Designing a nanobody against HisIE

The nanobody covers a patch of helix, strand and loop on the histidine biosynthesis bifunctional protein HisIE, where leucines and aromatic rings lie among charged side chains. All structures and binding outcomes here are computed, and none is measured.

Target sequence: MAKEYTEELLIDFGSDGKKLLPVVTQDFTTKEVLILSFVNQEAFEETRRSGYATYWSRSRNELWKKGLTSGDLLRMEEIRINCEQNSLLYLVTPEGKGACHAKDESGMPFSSCYYRKITDSNKLEKI

Starting nanobody: QVQLQESGGGLVQPGGSLRLSCAASGLTSDNYIMSWYRQAPGKERELVATTGTTEKLKQYADSVKGRFTISRDNAKNTVSLQMNSLKPEDTAVYYCNLILLRNRRATRYWGQGTQVTVSS

Predicted structure:
């Protein structure tokens, strides 16, 4: 049965578990999209085991657990998967002040990494 | 009551090595994360290294990558930090941190800290 129509979890992390899947992280209550990130098999399993969103950083080639320093951890409510089982949606409740590494002028983390829009003049404007 | 005891700090010359250790007692669950943080004078406390709930996943600050190695001994509930190629910039109080993950809650515990001084 094609991946779209099965009830079986058939995520392909590759034979060594290192193939990356994109993950959209969304606030469970507000539905705000917070972050786009990636997981390998170990980061996906750590997320499920710990109950807190855990990612794999391609640029750092290591684990990336969001909010570990700041206390802005992202508590998992639900994991959803797309039709082809090649991308994930993490529905979370943020336990801190913001999900983004970036901070505003007062030092407060932005609630979402998508805090700027692209304008018609190819400039960025904070939302 | 969870308690954390750090050891292994001290004075070392640039280029030297130290190994920090942190032992956890009073744990009520095996679902926890152990980390090392540090705080230099006049600066905010920052993450140095962490494991996930197992030894399989590790995370490092950019400033210590390739020089420091975190390891976790689940049998002893101990985390260690091997610090090689030490620099004056590594001078700080190093704190052990444990996050207990239970009943959809994360509870943080801190050690008292151990001083690391890198000086000629």
């Amino acid at each position: 049965m094609a991946k779209e129509y099965t009830e079986e979890l058939l995520i392909d992390f590759g034979s060594d578990g290192k193939k990356l899947l994109p993950v959209v992280t969304q606030d469970f209550t507000t539905k705000e999209v917070l972050i786009l990130s990636f997981v390998n098999q170990e980061a996906f399993e750590e997320t499920r085991r710990s109950g807190y969103a855990t990612y794999w950083s391609r640029s750092r080639n290591e684990l990336w657990k969001k909010g570990l320093t700041s206390g802005d951890l992202l508590r998992m409510e639900e994991i959803r998967i797309n039709c082809e089982q090649n991308s994930l949606l993490y529905l979370v409740t943020p336990e801190g002040k913001g999900a983004c590494h970036a901070k505003d002028e007062s030092g407060m983390p932005f609630s979402s990494c998508y805090y700027r829009k692209i304008t018609d003049s190819n400039k960025l404007e904070k939302i | 009551q969870v308690q954390l005891q750090e050891s292994g700090g001290g004075l070392v010359q640039p280029g030297g090595s130290l190994r920090l250790s942190c032992a956890a007692s009073g744990l009520t669950s095996d679902n926890y994360i152990m980390s090392w943080y540090r705080q230099a004078p006049g600066k905010e406390r920052e993450l140095v290294a962490t494991t996930g709930t197992t030894e399989k996943l590790k995370q490092y600050a950019d400033s210590v990558k390739g020089r420091f190695t975190i390891s976790r001994d689940n049998a002893k509930n101990t985390v260690s930090l091997q610090m090689n190629s030490l620099k004056p910039e590594d001078t700080a109080v190093y704190y052990c941190n444990l996050i207990l993950l239970r009943n959809r809650r994360a509870t943080r515990y801190w050690g008292q800290g151990t001083q690391v001084t890198v000086s000629s």

Residues are numbered sequentially along each chain, without an antibody scheme. Each step changes binder residues in the working design, the best so far, and is compared with it.

Step 1. Binder Lys56 in CDR2 grazes target Glu42, and Arg105 in CDR3 grazes target Tyr52. What does p.Lys56Arg + p.Arg105Pro do?

Result: It comes out ahead in the prediction and becomes the working design. Arg56 lies against target Glu42 in a salt bridge, Pro105 rests on target Glu95, and binder Arg104 now packs against target Arg75. Arginine's reach and proline's stiffness may both help, though their effects are not separated.

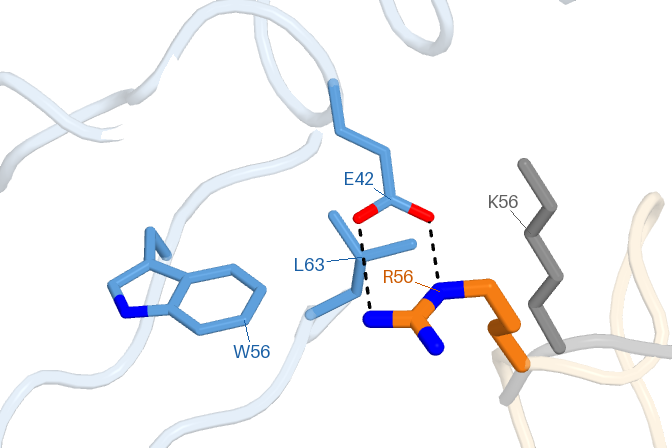
The change p.Lys56Arg, with the old side chain (gray) overlaid on the new pose, the new one in orange, and target Glu42, Trp56 and Leu63 in blue. Only one of the repeated predictions is pictured each time, with dashes for its possible hydrogen bonds; some don't hold up in repeat predictions, and the text doesn't count them.

Step 2. In CDR3, Leu100 has no lasting target contact, while the Ala106 backbone hydrogen-bonds to target Glu95. How does p.Leu100Asp + p.Ala106Ser fare?

Result: The prediction is about level, so the working design stays. Ser106 adds a side-chain hydrogen bond to target Glu95 and Asp100 finds no partner. The extra bond brings no evident net gain.

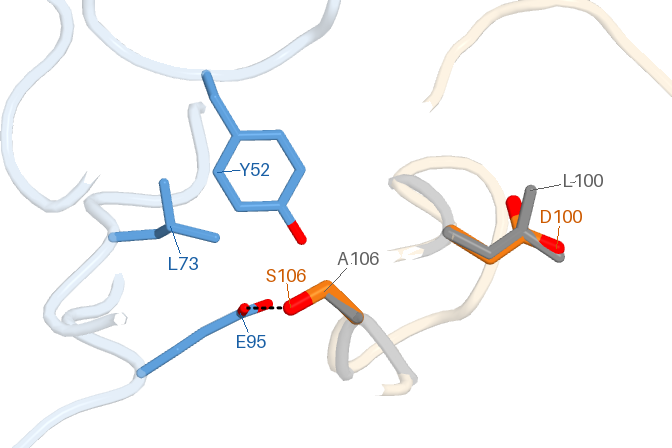
The changes p.Leu100Asp + p.Ala106Ser, with target Tyr52, Leu73 and Glu95.

Step 3. Asp30 in CDR1 forms a salt bridge with target Arg49, and binder Pro105 rests on target Glu95. What follows from p.Asp30Tyr + p.Pro105Arg?

Result: This variant falls behind in the prediction. Tyr30 holds no steady contact, Arg105 only skims the surface, and binder Arg104 loses its packing on target Arg75 and its salt bridge with target Glu77. A looser CDR3 may be responsible, although Tyr30 could contribute.

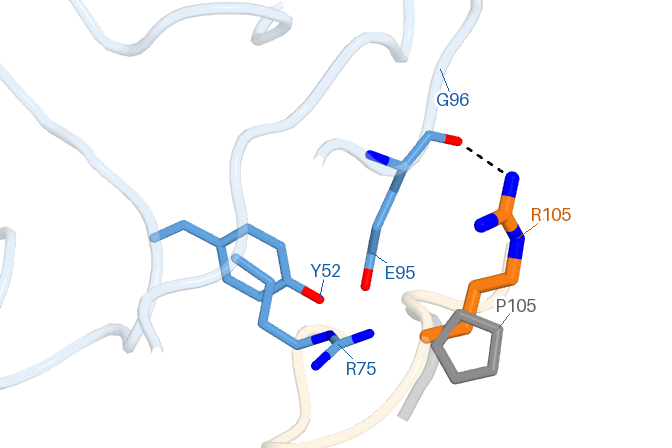
The change p.Pro105Arg, with target Tyr52, Arg75 and Glu95.

Step 4. Thr50 in CDR2 sits against target Leu68, as binder Pro105 does against target Glu95. What about p.Thr50Ile + p.Pro105Arg?

Result: It comes out far behind, with no reliable predicted pose. The drop exceeds that of step 3, which shares Arg105, so Ile50 may add a cost of its own.

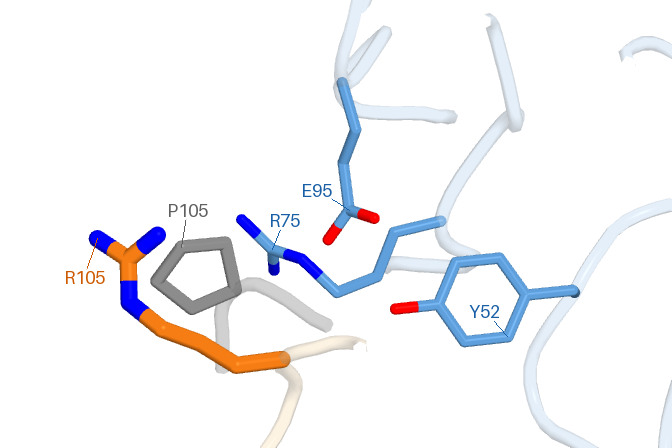
The change p.Pro105Arg, shown beside target Tyr52, Arg75 and Glu95.

Step 5. Binder Asp30 pairs with target Arg49, and binder Thr50 meets target Leu68. Where does p.Asp30Trp + p.Thr50Trp land?

Result: Roughly even in the prediction, and it is not kept. Trp30 only brushes target Arg49, while Trp50 spreads over target Leu63, Lys65 and Leu68. The pose shifts: binder Tyr37 gains contacts with target Leu68 and Thr69, while binder Arg56, Leu57 and Gln59 lose some packing. Gains and losses may cancel.

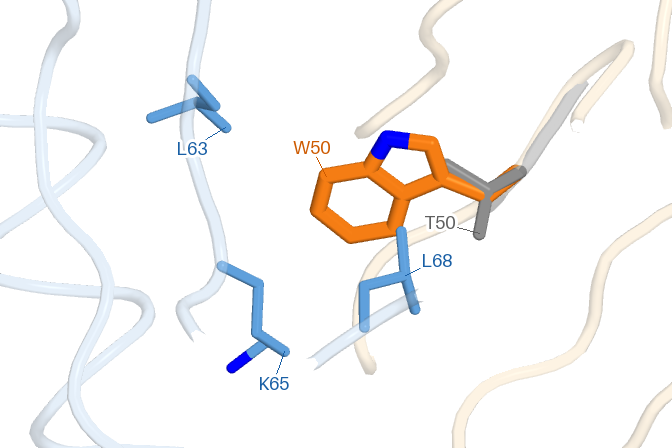
The change p.Thr50Trp, with the old binder overlaid on the new pose beside target Leu63, Lys65 and Leu68.

Step 6. Ile33 in CDR1 touches target Leu68, and Leu57 in CDR2 nestles among target Glu46, Leu63, Trp64 and Lys65. What happens with p.Ile33Val + p.Leu57Pro?

Result: The prediction puts it far behind and cannot place it confidently. Both changes trim nonpolar side chains that meet target leucines, and proline may also distort CDR2.

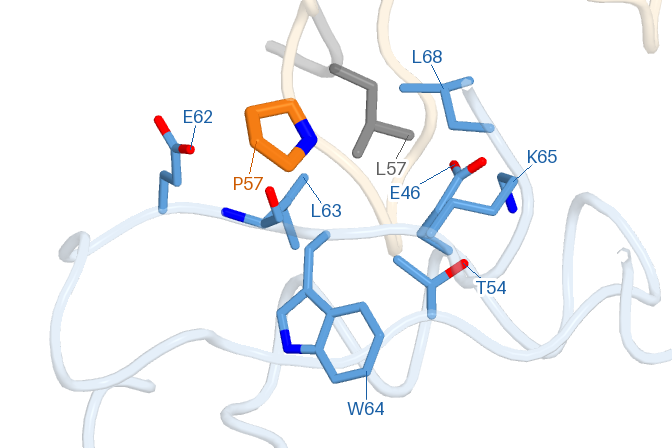
The change p.Leu57Pro, overlaid on the earlier pose near target Glu46, Leu63, Trp64 and Lys65.

Step 7. Binder Arg56 bridges to target Glu42, and binder Pro105 lies on target Glu95. How does p.Arg56Lys + p.Pro105Gly compare?

Result: It comes out behind in the prediction. Lys56 still touches target Glu42 but forms no salt bridge, Gly105 makes only faint contact, and binder Arg104 loses the same contacts as in step 3. That repetition suggests proline helps position its neighbour.

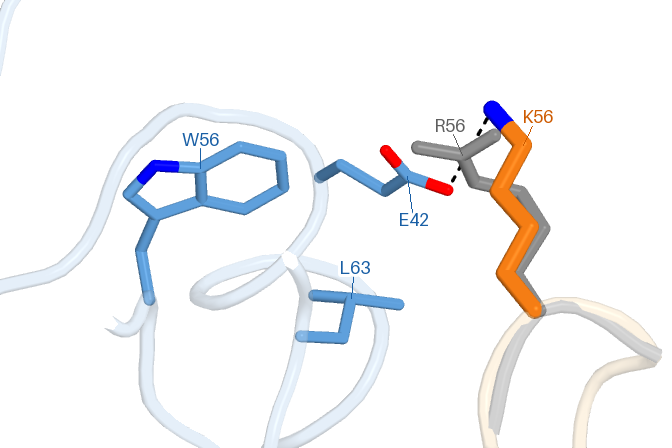
The change p.Arg56Lys, with target Glu42, Trp56 and Leu63.

Step 8. With binder Asp30 paired to target Arg49 and binder Thr50 against target Leu68, what does p.Asp30Tyr + p.Thr50Arg do?

Result: This pair ends far behind, without a trustworthy predicted pose. Tyr30 also appears in the milder loss of step 3, so suspicion falls on Arg50, which would put a charge beside a nonpolar leucine.

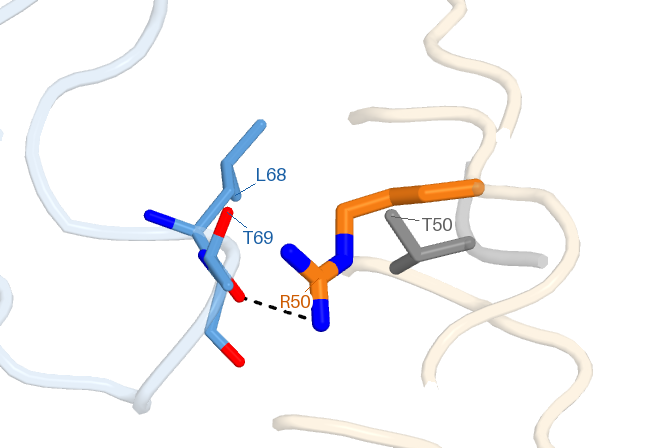
The change p.Thr50Arg, with target Leu68 and Thr69.

Step 9. Binder Thr54 in CDR2 lightly touches target Glu46 and Leu63, and Leu101 in CDR3 leans on target Tyr52. What comes of p.Thr54Ser + p.Leu101Arg?

Result: It trails far behind in the prediction, its placement uncertain. Serine is a modest change, so replacing the leucine on an aromatic ring with a long, charged side chain seems the likelier cause.

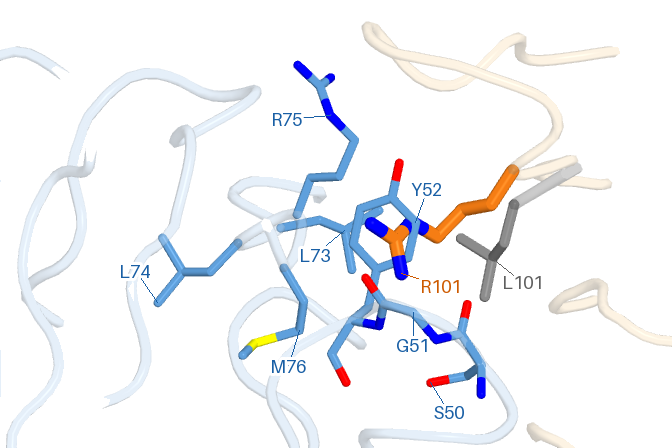
The change p.Leu101Arg, overlaid on the earlier pose near target Tyr52, Leu73 and Arg75.

Step 10. Binder Asp30 pairs with target Arg49. Arg104 in CDR3 bridges to target Glu77 and lies against target Arg75 despite their like charges. How does p.Asp30Leu + p.Arg104His fare?

Result: The prediction places it behind. His104 packs against and hydrogen-bonds to target Arg75, but the bridge to Glu77 is gone, and Leu30 has no steady partner. Lost charge pairing probably outweighs any relief from repulsion.

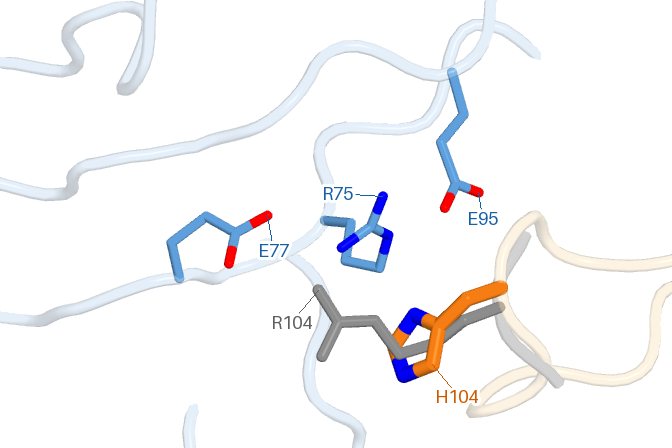
The change p.Arg104His, with target Arg75, Glu77 and Glu95.

Step 11. Binder Ile33 meets target Leu68, and binder Leu57 sits among target Glu46, Leu63, Trp64 and Lys65. What about p.Ile33Ala + p.Leu57Phe?

Result: It comes out far behind, and no dependable pose is predicted. Together with step 6, this suggests that shape matters as well as nonpolar character at one or both positions.

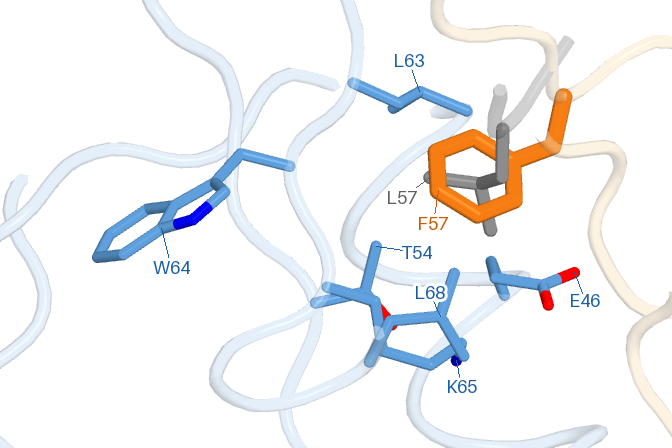
The change p.Leu57Phe, with target Glu46, Leu63, Trp64 and Lys65.

Step 12. Binder Thr54 skims target Glu46 and Leu63, while binder Pro105 contacts target Glu95. Where does p.Thr54His + p.Pro105His land?

Result: Far behind in the prediction, with no settled pose to inspect. A ring at binder position 54 might crowd the interface, and losing proline might loosen CDR3.

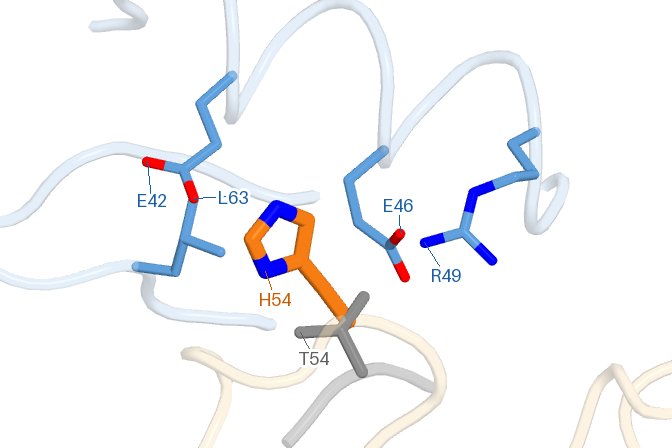
The change p.Thr54His, with target Glu42, Glu46, Arg49 and Leu63.

Step 13. Met34 in CDR1 has no lasting target contact, and the binder's Ala106 backbone bonds to target Glu95. What does p.Met34Ala + p.Ala106Ser do?

Result: The pair comes out ahead in the prediction and joins the working design. Ser106 hydrogen-bonds to target Glu95 through its side chain and to target Tyr52 and Glu95 through its backbone, and binder Ile33 reaches target Leu73. Since Ser106 brings no net gain in step 2, Ala34 may help indirectly, or Asp100 may mask a benefit there.

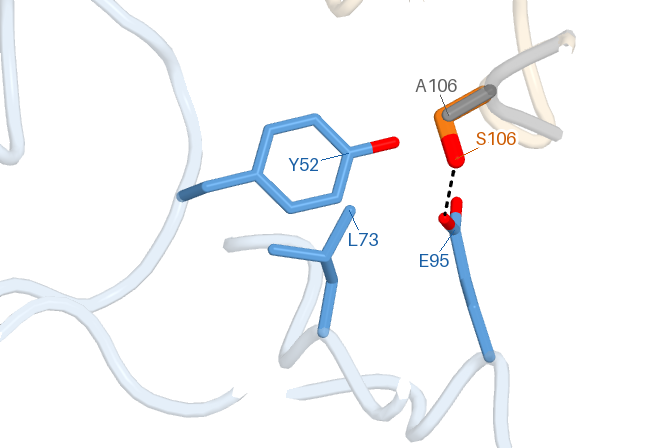
The change p.Ala106Ser, with target Tyr52, Leu73 and Glu95.

Step 14. Binder Leu57 now packs against target Glu46, Leu63 and Lys65, and Arg108 in CDR3 grazes target Gly71. How does p.Leu57Tyr + p.Arg108Pro compare?

Result: The prediction leaves it far behind, with no convincing pose. Every replacement of Leu57 so far accompanies a large loss, suggesting a close fit, though proline could also disturb CDR3.

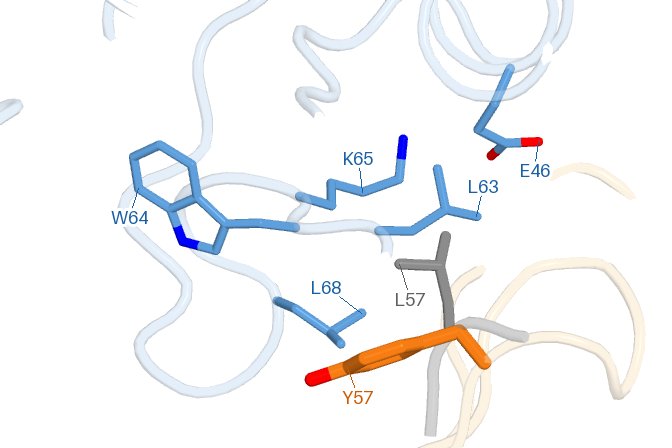
The change p.Leu57Tyr, overlaid on the earlier pose near target Glu46, Leu63, Trp64 and Lys65.

Step 15. In CDR2, Thr50 touches target Leu68 and Thr53 hydrogen-bonds to target Glu46. What follows from p.Thr50Ala + p.Thr53Ser?

Result: The prediction is essentially unchanged, and the working design stands. Ser53 keeps the hydrogen bond, while Ala50 only brushes target Leu68 and Thr69. A hydroxyl appears sufficient at position 53, and close packing at 50 seems dispensable.

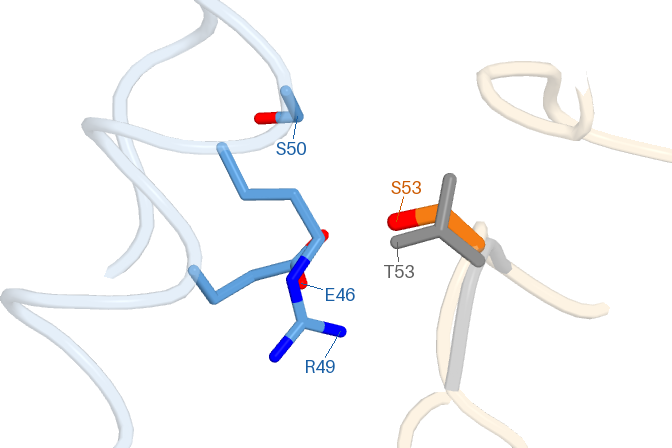
The change p.Thr53Ser, with target Glu46, Arg49 and Ser50.

Step 16. Lys58 in CDR2 has no steady target partner, and Arg102 in CDR3 just reaches target Arg49. What happens with p.Lys58Thr + p.Arg102Ala?

Result: It moves ahead in the prediction, and both changes are kept. Neither new residue holds a target contact. Binder Arg104 gains a hydrogen bond to the backbone of target Met76, while binder Asp30 loses its salt bridge. The contacts do not clearly explain the gain, though less positive charge near target Arg49 may help.

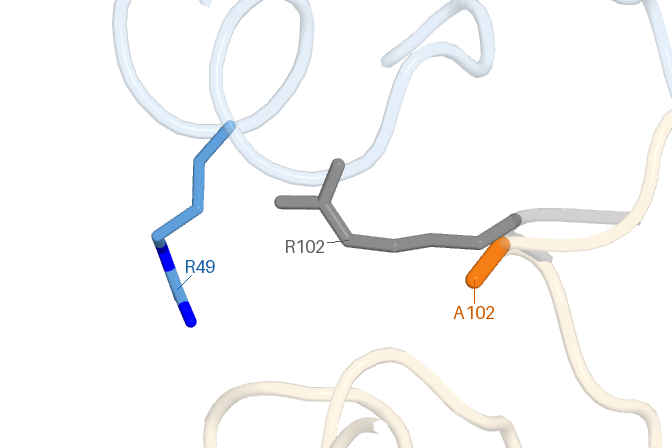
The change p.Arg102Ala, with target Arg49.

The design from step 16 is the best overall, far ahead of the start in the prediction and with a confidently modelled interface. It carries p.Met34Ala + p.Lys56Arg + p.Lys58Thr + p.Arg102Ala + p.Arg105Pro + p.Ala106Ser.

Final nanobody: QVQLQESGGGLVQPGGSLRLSCAASGLTSDNYIASWYRQAPGKERELVATTGTTERLTQYADSVKGRFTISRDNAKNTVSLQMNSLKPEDTAVYYCNLILLANRPSTRYWGQGTQVTVSS

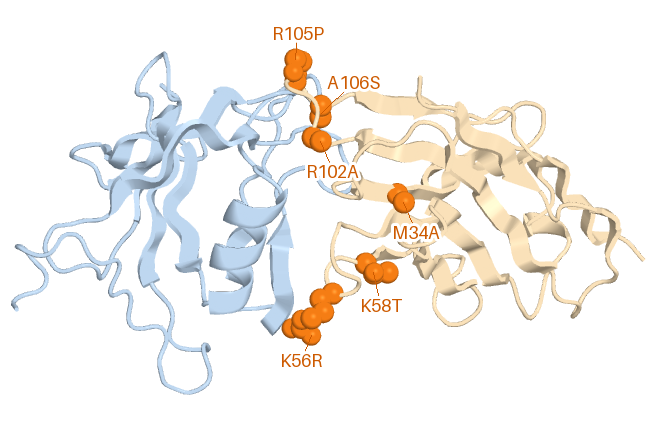
The final complex, with the target pale blue, the binder pale orange and side chains that differ from the start as orange spheres.

What does this target want? Changes come in pairs throughout, so individual roles are inferred. The predictions favor aliphatic side chains at the nonpolar contacts: binder Ile33 on target Leu68 and Leu73, Leu57 by target Leu63 and Trp64, and Leu101 on target Tyr52. Around these, they favor partners for the target's glutamates: binder Arg56 for Glu42, a hydroxyl at 53 for Glu46, Arg104 for Glu77, and Pro105 with Ser106 for Glu95.

The salt bridge from binder Asp30 appears expendable, and binder position 50 accepts threonine, alanine or tryptophan, whereas isoleucine and arginine there accompany large losses. The predictions argue against reshaping the aliphatic contacts, putting a charge in their place, or giving up binder Arg104 or Pro105.